The target is the DUF1918 domain-containing protein from Actinomycetota.

Target sequence: MEIGTRVEVRNNFDHEWARGFEVIEVDMVSEEPAYRVKRTADGRPLPVWFTEDSIREERRGRGMWWV

Starting antibody, with each chain numbered sequentially: VH: EVQLVQSGAEVKKPGSSVKVSCKASGYTFSDYDINWVRQAPGQGLEWMGEIMPVLGIPFYAQKFQGRVTITADKSTSTAYMELSSLRSEDTAVYYCARSEFEEDGPHGFDYWGQGTTVTVSS VL: DIQMTQSPSSLSASVGDRVTITCRISENIGNNLAWYQQKPGKAPKLLIYAADNLEDGVPSRFSGSGSGTDFTLTISSLQPEDFATYYCQHQYGDEYTFGQGTKLEIK

The predicted pose of the binder on its target:
């Protein structure tokens, strides 16, 4: 998953997914990618890193895309 | 009908802490952020921070970093703001306010609590 | 740090006047600006969001304009109930900052 990809993220507590984020940083330390994201609505970076199991590409219906 | 109901007024001594609650009703709590804004007597509005209840992630204004803790309890639809190491200049009305974020950007703070007066005096 | 300058700090006007209040921001924030009205002893009330969108239930005499760094709130025909303090607020970047306010007094 690369910088600029639109994503959903989840917390590690109840695993509820949140929409409206974009990847701004990828770190490949220890062979697994970790991601930082920003909220697209206001551009605010989140202060935490997400592992692959807590991030996924955001889609709208039939491969529709946020445009 | 959307409501944000805050806890009652507090009188505190310098050096202590205060924790203000904001109970939300009339909407899905985790779909919106809760912001905290204060207003000292005769002064303007000052944003302190917010929380994203869906993720449990708070954001703090740099001025309050280290003194403010913002939390949310999704099971009770309640947000909390705790301010520590209180000083006389922390005397203010403290508001909670709801905000929404859409693809086209932020949509302002559309609903506000009634305010909680915190007085810090020796 | 994003700086906001709201002007004027205070202003007196008569019923029926057209009033403008400006907000200038130190960097381009697109349209991420809101306007609020606050009456004494009350919580602020959202008037305008995203620079020029009128919040539901707000009278049409209120309008917002501008983008980037310069924004304006206009009241086209001032009414007695418009006596209040008005705040701009940006909702961009790391912090949401309010302007210092404009106190509007009715002559």
């Amino acid at each position: 998953m690369e910088i600029g990809t639109r994503v959903e993220v989840r917390n590690n507590f109840d695993h509820e997914w949140a929409r409206g984020f974009e990847v701004i940083e990828v770190d490949m330390v220890s062979e697994e990618p970790a991601y930082r994201v920003k909220r697209t609505a206001d551009g605010r970076p989140l202060p935490v890193w997400f592992t692959e199991d807590s991030i996924r590409e955001e889609r709208r219906g039939r491969g529709m895309w946020w445009v | 009908e959307v409501q944000l109901v805050q806890s009652g007024a507090e009188v505190k001594k310098p050096g202590s802490s205060v924790k203000v609650s904001c109970k939300a009703s009339g909407y899905t709590f985790s779909d919106y952020d809760i912001n905290w804004v204060r207003q000292a007597p005769g002064q303007g509005l000052e944003w302190m921070g917010e929380i994203m209840p869906v993720l449990g992630i708070p954001f703090y204004a740099q001025k309050f970093q280290g003194r403010v803790t913002i939390t949310a309890d999704k099971s009770t639809s309640t947000a909390y703001m705790e301010l520590s190491s209180l000083r006389s200049e922390d005397t203010a009305v403290y508001y909670c306010a709801r905000s929404e974020f859409e693809e086209d950007g932020p949509h302002g703070f559309d609903y506000w609590g009634q305010g909680t007066t915190v007085t810090v005096s020796s | 740090d994003i700086q906001m300058t709201q002007s004027p700090s205070s202003l007196s006007a008569s019923v029926g006047d057209r009033v403008t209040i400006t907000c200038r921001i130190s960097e381009n924030i697109g349209n991420n600006l809101a306007w609020y009205q606050q009456k004494p002893g009350k919580a602020p009330k959202l008037l305008i969001y995203a620079a020029d969108n009128l919040e539901d239930g707000v009278p049409s005499r209120f309008s917002g304009s501008g983008s980037g760094t310069d924004f304006t709130l206009t009241i086209s025909s001032l009414q007695p109930e418009d006596f209040a303090t008005y705040y701009c607020q940006h909702q961009y970047g790391d912090e949401y900052t309010f302007g210092q306010g404009t106190k509007l007094e009715i002559k």

Every structure here is computed, and every effect on binding described below comes from a calculated judgement of the interface, not from an experiment.

Starting from this antibody as the current lead, would VH V54I + VL D94E + VL Y96S be a gain or a loss for binding to the target? A gain is predicted, and all three substitutions are carried forward. Yet the contacts thin out. VH Val54 made a backbone hydrogen bond to the target's Asn11 and packed on Glu16 and Ala18; Ile54 keeps only Ala18. VL Asp94 gives up a backbone hydrogen bond to Arg44, while Glu94 rests on Pro45. VL Tyr96 hydrogen-bonded to Arg39 and Asp42 and lay on Arg44, which Ser96 only grazes. These contacts don't explain the gain.

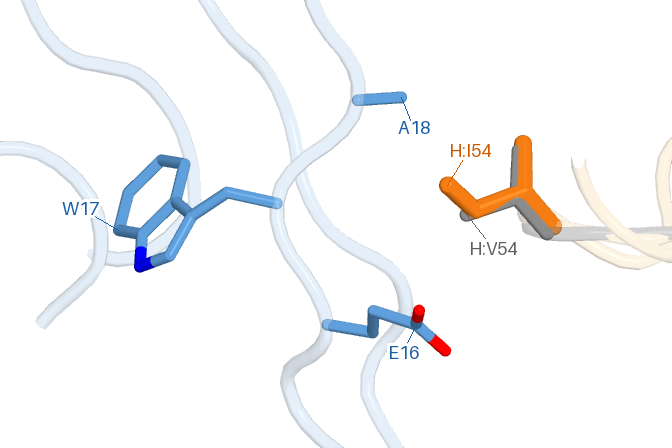
Close-up of VH V54I, with the old side chain gray, the new one orange, and the target's Glu16, Trp17 and Ala18 blue. Dashes in these pictures mark polar contacts in a single prediction; the text goes by what most predictions agree on, which may be fewer bonds.

Would the VH D33Y + VL E94R variant be preferred over the current lead for engaging the target? No, the current lead is predicted to bind far better, and it stays. VH Asp33, in the first heavy-chain loop, forms a salt bridge with the target's Arg39, and VL Glu94 packs on Pro45. With both replaced, the model no longer places either residue reliably against the target. A likely reason is charge: the pair removes two acids from a surface rich in arginine and adds a positive charge.

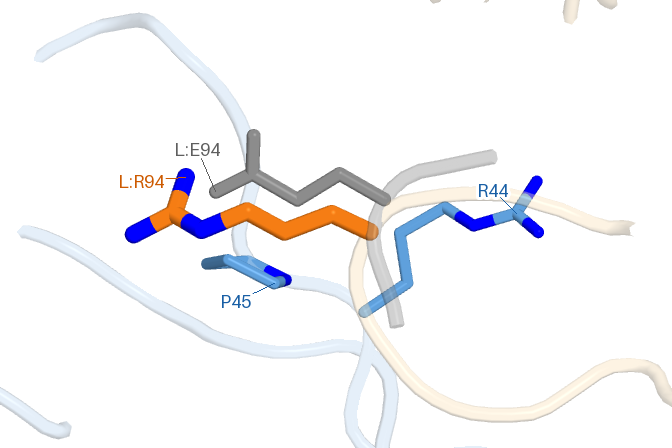
Close-up of VL E94R beside the target's Arg44 and Pro45.

Answer with up, down, or flat: how does the VH L55R + VH F59Y + VL S96L variant affect binding? Down, by a large predicted margin, so the current lead is kept. VH Leu55 nestles against the target's Val9, Arg10, Ala18 and Phe21, and VH Phe59 covers Arg44, Leu46 and Pro47; VL Ser96 makes only light contact with Arg44. The variant yields no dependable placement for any of the three. Arg55 may be the problem, since it brings a charge into a largely greasy site, but the substitutions were not separated.

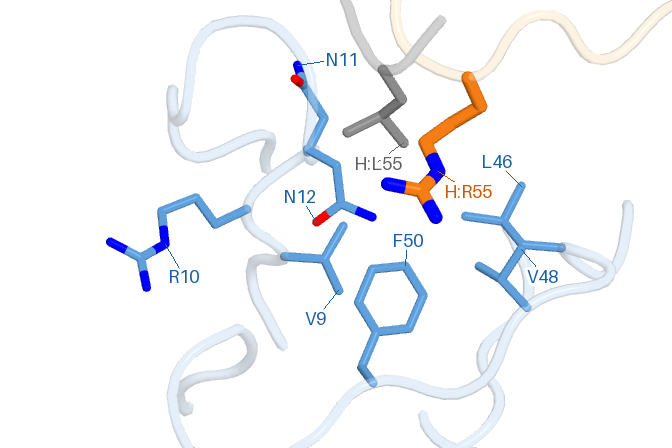
Close-up of VH L55R with the target's Val9, Arg10, Asn11, Asn12, Leu46, Val48 and Phe50.

What consequence does VH I54N + VH G105F + VL E95D have for the binding of the binder to the target? Binding is predicted to become weaker, and the current lead remains. VH Asn54 trades Ile54's packing on the target's Ala18 for a backbone hydrogen bond to Asn11. VH Phe105 brushes Ala41 no more firmly than Gly105 did, and VL Asp95, like Glu95, has only a light touch on Arg44. Elsewhere, VH Asp104 gains a salt bridge with Arg6, and VH Glu103 no longer sits near the like-charged Glu58. Those changes evidently don't compensate; perhaps polar Asn suits Ala18 less well than Ile.

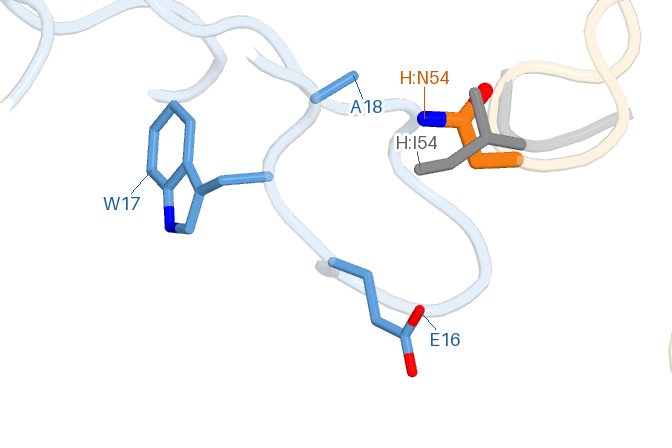
Close-up of VH I54N near the target's Glu16, Trp17 and Ala18.

What's VH G56D + VH P106V + VL S96Y likely to do to binding? Likely enhance it, by prediction, so the trio joins the current lead. VH Asp56 lightly meets the target's Asn11, where Gly56 had no steady contact. VH Val106 packs on Ala41, whereas Pro106 packed on Asp42. VL Tyr96 restores the starting residue: it hydrogen-bonds to Arg39 and Asp42 and packs on Asp42 and Arg44, while the side chain of VL Asn32 gains a hydrogen bond to Ala41's backbone. Tyrosine's ring and hydroxyl plausibly help, though the other two substitutions may share the credit.

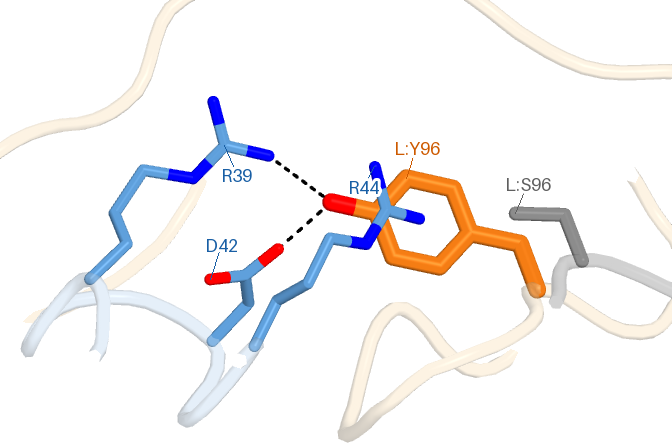
Close-up of VL S96Y with the target's Arg39, Asp42 and Arg44.

Should I expect VH F101L + VL G93T to leave binding to the target intact, or change it? Change it, for the better, according to the model; both substitutions are carried forward. VH Leu101 keeps Phe101's packing on the target's Arg39 and adds Ala41. VL Thr93 preserves the backbone hydrogen bonds that Gly93 made to Asp42 and Arg44. VH Met52 also comes to pack on Arg39. An aliphatic side chain at VH 101 may suit Ala41, but the two substitutions arrive together.

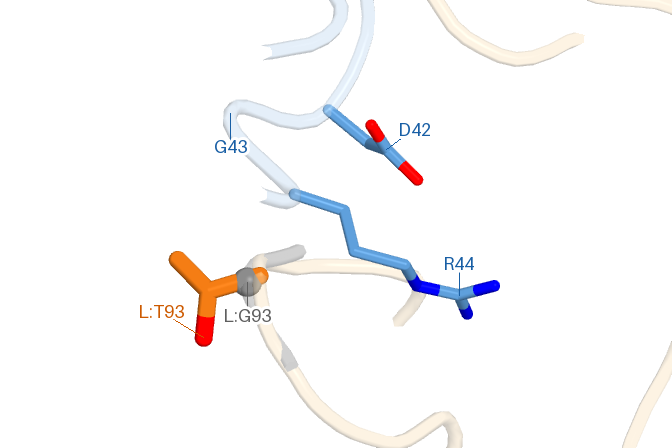
Close-up of VL G93T against the target's Asp42, Gly43 and Arg44.

Would VH E50W + VH M52Y be a gain or a loss for binding to the target? A loss, and a large one by prediction, so the current lead is unchanged. VH Glu50 forms salt bridges with the target's Arg39 and Arg44, while its neighbor VH Met52 packs on Phe21 and Arg39. Once both are aromatic, the model can't settle either against the target. Tryptophan has no negative charge to offer the two arginines, which probably matters, although Tyr52 could contribute too.

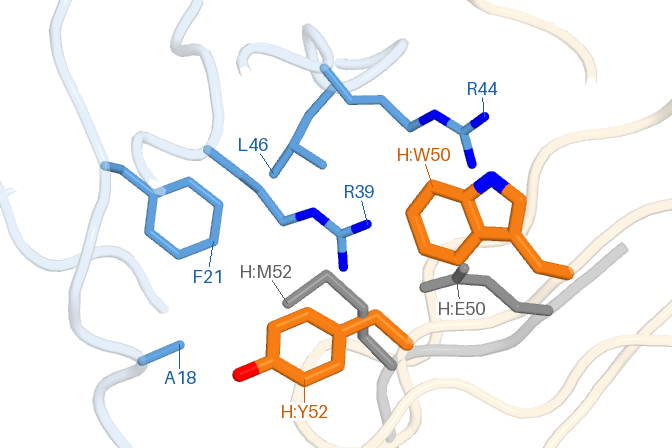
Close-up of VH E50W + VH M52Y with the target's Ala18, Phe21, Arg39, Arg44 and Leu46.

Would the VH I57L + VH L101W + VL Y96N variant be preferred over the current lead for engaging the target? No, the current lead is predicted to bind far better and is retained. VH Leu57 holds on to Ile57's contacts with the target's Leu46 and Pro47. VH Trp101 keeps Arg39 but exchanges Ala41 for Phe21, and VL Asn96 loses Tyr96's hydrogen bonds to Arg39 and Asp42, only skimming Arg44. Nearby, VH Trp47 loses Arg44, VH Met52 loses Arg39 and VH Leu55 loses Phe21. The bulk of Trp101 may disturb these neighbors.

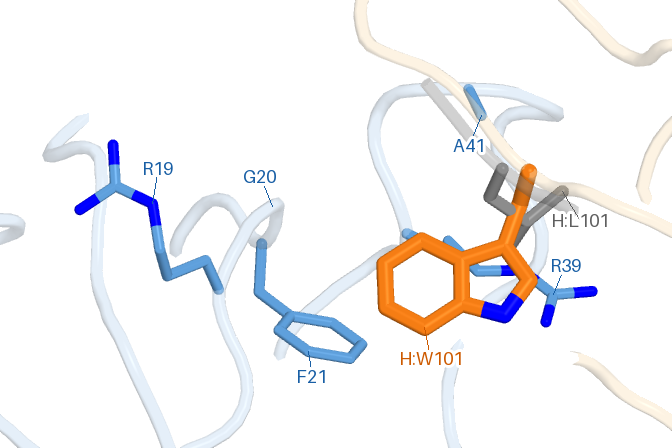
Close-up of VH L101W near the target's Arg19, Gly20, Phe21, Arg39 and Ala41.

Answer with up, down, or flat: how does the VH I54T + VL T93R variant affect binding? Down, the prediction says, and the current lead stands. VH Ile54 packs on the target's Glu16 and Ala18; Thr54 keeps Glu16 but drops Ala18. VL Arg93 retains Thr93's backbone hydrogen bonds to Asp42 and Arg44 and adds packing on Gly43. With the light-chain contacts preserved, the smaller, more polar threonine is the likelier weak point, though this pairing can't prove it.

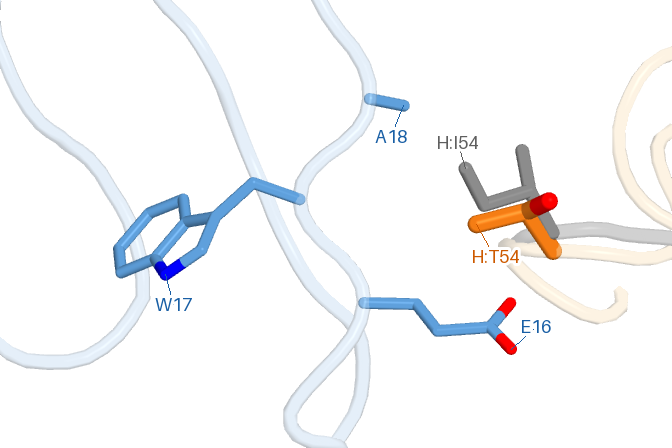
Close-up of VH I54T with the target's Glu16, Trp17 and Ala18.

What consequence does VH I54K + VH L55Y + VL Q91R have for the binding of the binder to the target? Binding is predicted to become much weaker, leaving the current lead in place. VH Ile54 packs on the target's Glu16 and Ala18. VH Leu55 packs on Val9, Arg10, Ala18 and Phe21 and makes a backbone hydrogen bond to Asn11, whereas VL Gln91 touches Asp42 only lightly. None of the replacements receives a trustworthy position. Tyrosine may be too large for the space Leu55 fills, but any of the three could be involved.

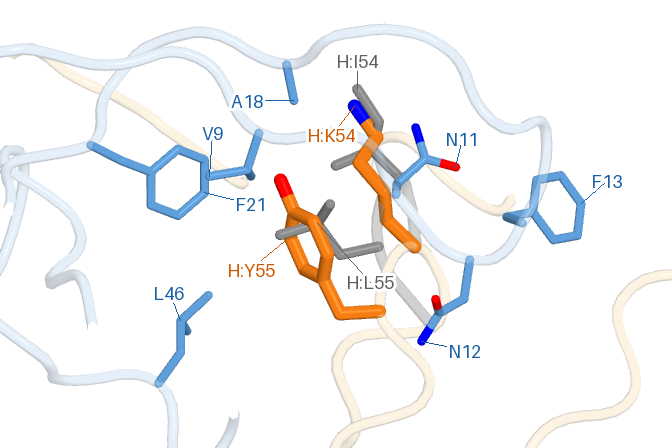
Close-up of VH L55Y + VH I54K around the target's Val9, Asn11, Asn12, Phe13, Ala18, Phe21 and Leu46.

What's VH M52Q + VL Q91Y + VL E94W likely to do to binding? Likely diminish it, and heavily, in the model's view; the current lead is kept. VH Gln52 gains a hydrogen bond to the target's Arg39 and still packs there, but loses Met52's packing on Phe21. VL Tyr91 touches Asp42 as faintly as Gln91 did. VL Trp94 keeps the backbone hydrogen bond to Arg44 and adds Pro45. VH Glu103 gains packing on Arg6, while VH Ile57 loses Leu46. Polar glutamine is probably a poorer partner for Phe21 than methionine.

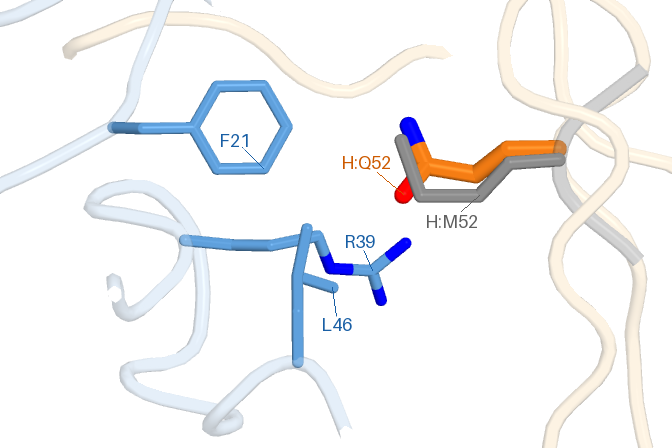
Close-up of VH M52Q with the target's Phe21, Arg39 and Leu46.

Should I expect VH I54H + VH L55M + VH F59D to leave binding to the target intact, or change it? Change it, for the worse and by a wide predicted margin, so the current lead holds. VH His54 loses Glu16 and only grazes the target's Ala18. VH Met55 keeps the backbone hydrogen bond to Asn11 and most of Leu55's packing, swapping Arg10 for Phe50. VH Asp59 gains a salt bridge with Arg44 and keeps Pro47, but gives up Leu46. VH Ile57 loses Leu46 as well, and VL Thr93 loses its backbone hydrogen bond to Arg44. Asp59's charge may not repay the loss of phenylalanine's greasy surface.

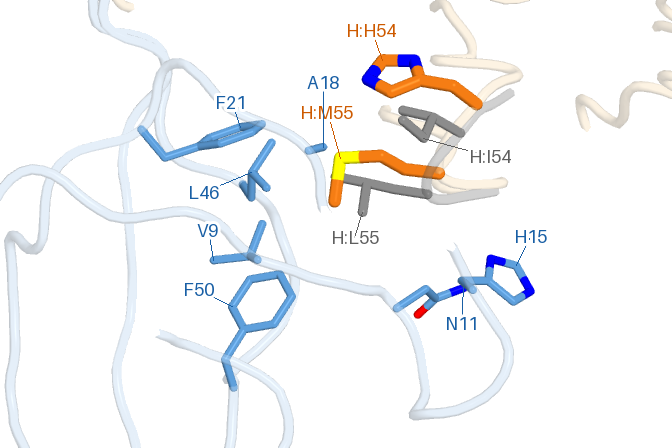
Close-up of VH L55M + VH I54H near the target's Val9, Asn11, His15, Ala18, Phe21, Leu46 and Phe50.

Would VH I54V + VH D56N + VH L101S be a gain or a loss for binding to the target? A loss, predicted to be large, and the current lead is unaltered. VH Val54 keeps the packing on the target's Glu16 and Ala18 and adds a backbone hydrogen bond to Asn11. VH Asn56 meets Asn11 as lightly as Asp56 did. VH Ser101, however, merely skims Arg39 and Ala41, where Leu101 packed on both, and VH Met52 loses Arg39. Serine is small and polar, so Leu101's lost packing is the likeliest explanation.

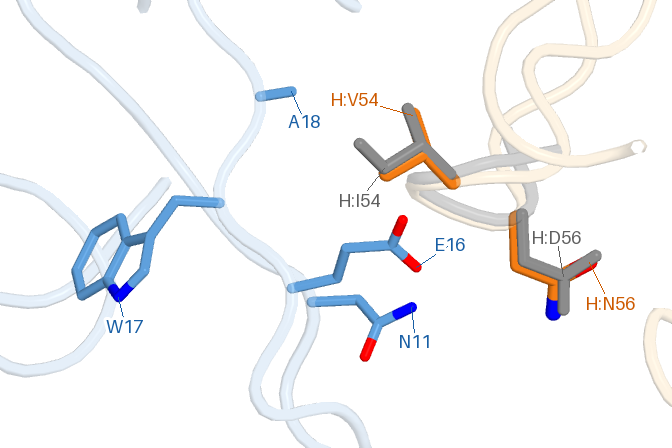
Close-up of VH I54V + VH D56N with the target's Asn11, Glu16, Trp17 and Ala18.

Would the VH L55P + VH G105E variant be preferred over the current lead for engaging the target? No, the current lead is predicted to bind far better and remains. VH Pro55 keeps the target's Val9 and Arg10 and gains Phe50, but loses Ala18, Phe21 and the backbone hydrogen bond to Asn11. VH Glu105 touches Ala41 only lightly, as Gly105 did. New contacts appear nearby: VH Ser30 hydrogen-bonds to Glu16, VH Met52 packs on Leu46 and VH Ile54 on Arg10. Proline's rigid ring probably fits this loop poorly.

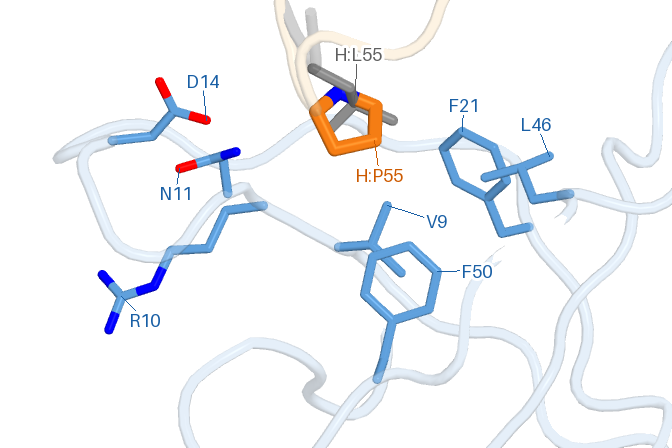
Close-up of VH L55P with the target's Val9, Arg10, Asn11, Asp14, Phe21, Leu46 and Phe50.

Answer with up, down, or flat: how does the VH I54R + VH P58V + VL Y92L variant affect binding? Down, as predicted, so the current lead is not replaced. VH Arg54 adds a salt bridge with the target's Glu16 and a backbone hydrogen bond to Asn11 while keeping Ala18. VH Val58 loses Pro58's slight contact with Pro47, and VL Leu92 packs on Asp42, which Tyr92 barely met. On paper the contacts look richer, so they don't account for the result.

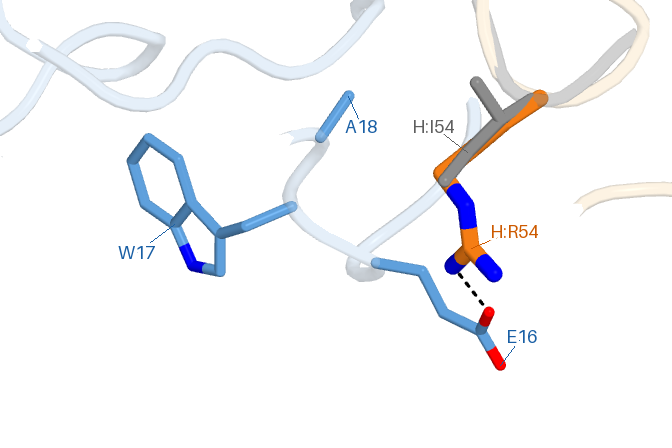
Close-up of VH I54R with the target's Glu16, Trp17 and Ala18.

The best design overall is the lead established by VH F101L + VL G93T, and it is predicted to bind far better than the starting antibody: VH: EVQLVQSGAEVKKPGSSVKVSCKASGYTFSDYDINWVRQAPGQGLEWMGEIMPILDIPFYAQKFQGRVTITADKSTSTAYMELSSLRSEDTAVYYCARSELEEDGVHGFDYWGQGTTVTVSS VL: DIQMTQSPSSLSASVGDRVTITCRISENIGNNLAWYQQKPGKAPKLLIYAADNLEDGVPSRFSGSGSGTDFTLTISSLQPEDFATYYCQHQYTEEYTFGQGTKLEIK

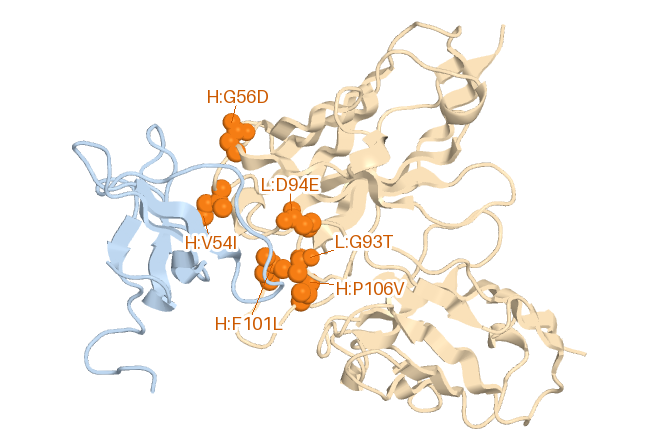
The whole final complex, with the target pale blue, the binder pale orange, and the side chains that differ from the start shown as orange spheres.

What does this target want from a binder? The predictions favor acids facing its arginines: VH Asp33 for Arg39, and VH Glu50 for Arg39 and Arg44. Both variants that removed one of these fell sharply, though each carried another substitution. VH Lys74 offers the opposite charge to Asp14 and Glu16, but was never varied.

Between these charges, the target favors greasy side chains that fit closely: Leu at VH 55, Met at VH 52, Phe at VH 59 and Leu at VH 101. Every later replacement at these positions belonged to a weaker variant. Ile at VH 54 also looks best, yet even replacements that kept or added contacts came with losses, so its advantage is only partly explained. On the light chain, Tyr96 can engage Arg39, Asp42 and Arg44 together, though Ser96 was once part of a gain. Thr93 keeps useful backbone hydrogen bonds.

The predictions advise against removing the acids, putting charge or excess bulk at VH 55, or trading snug packing for a lone polar contact. Because substitutions always came in groups, these remain preferences to test one at a time.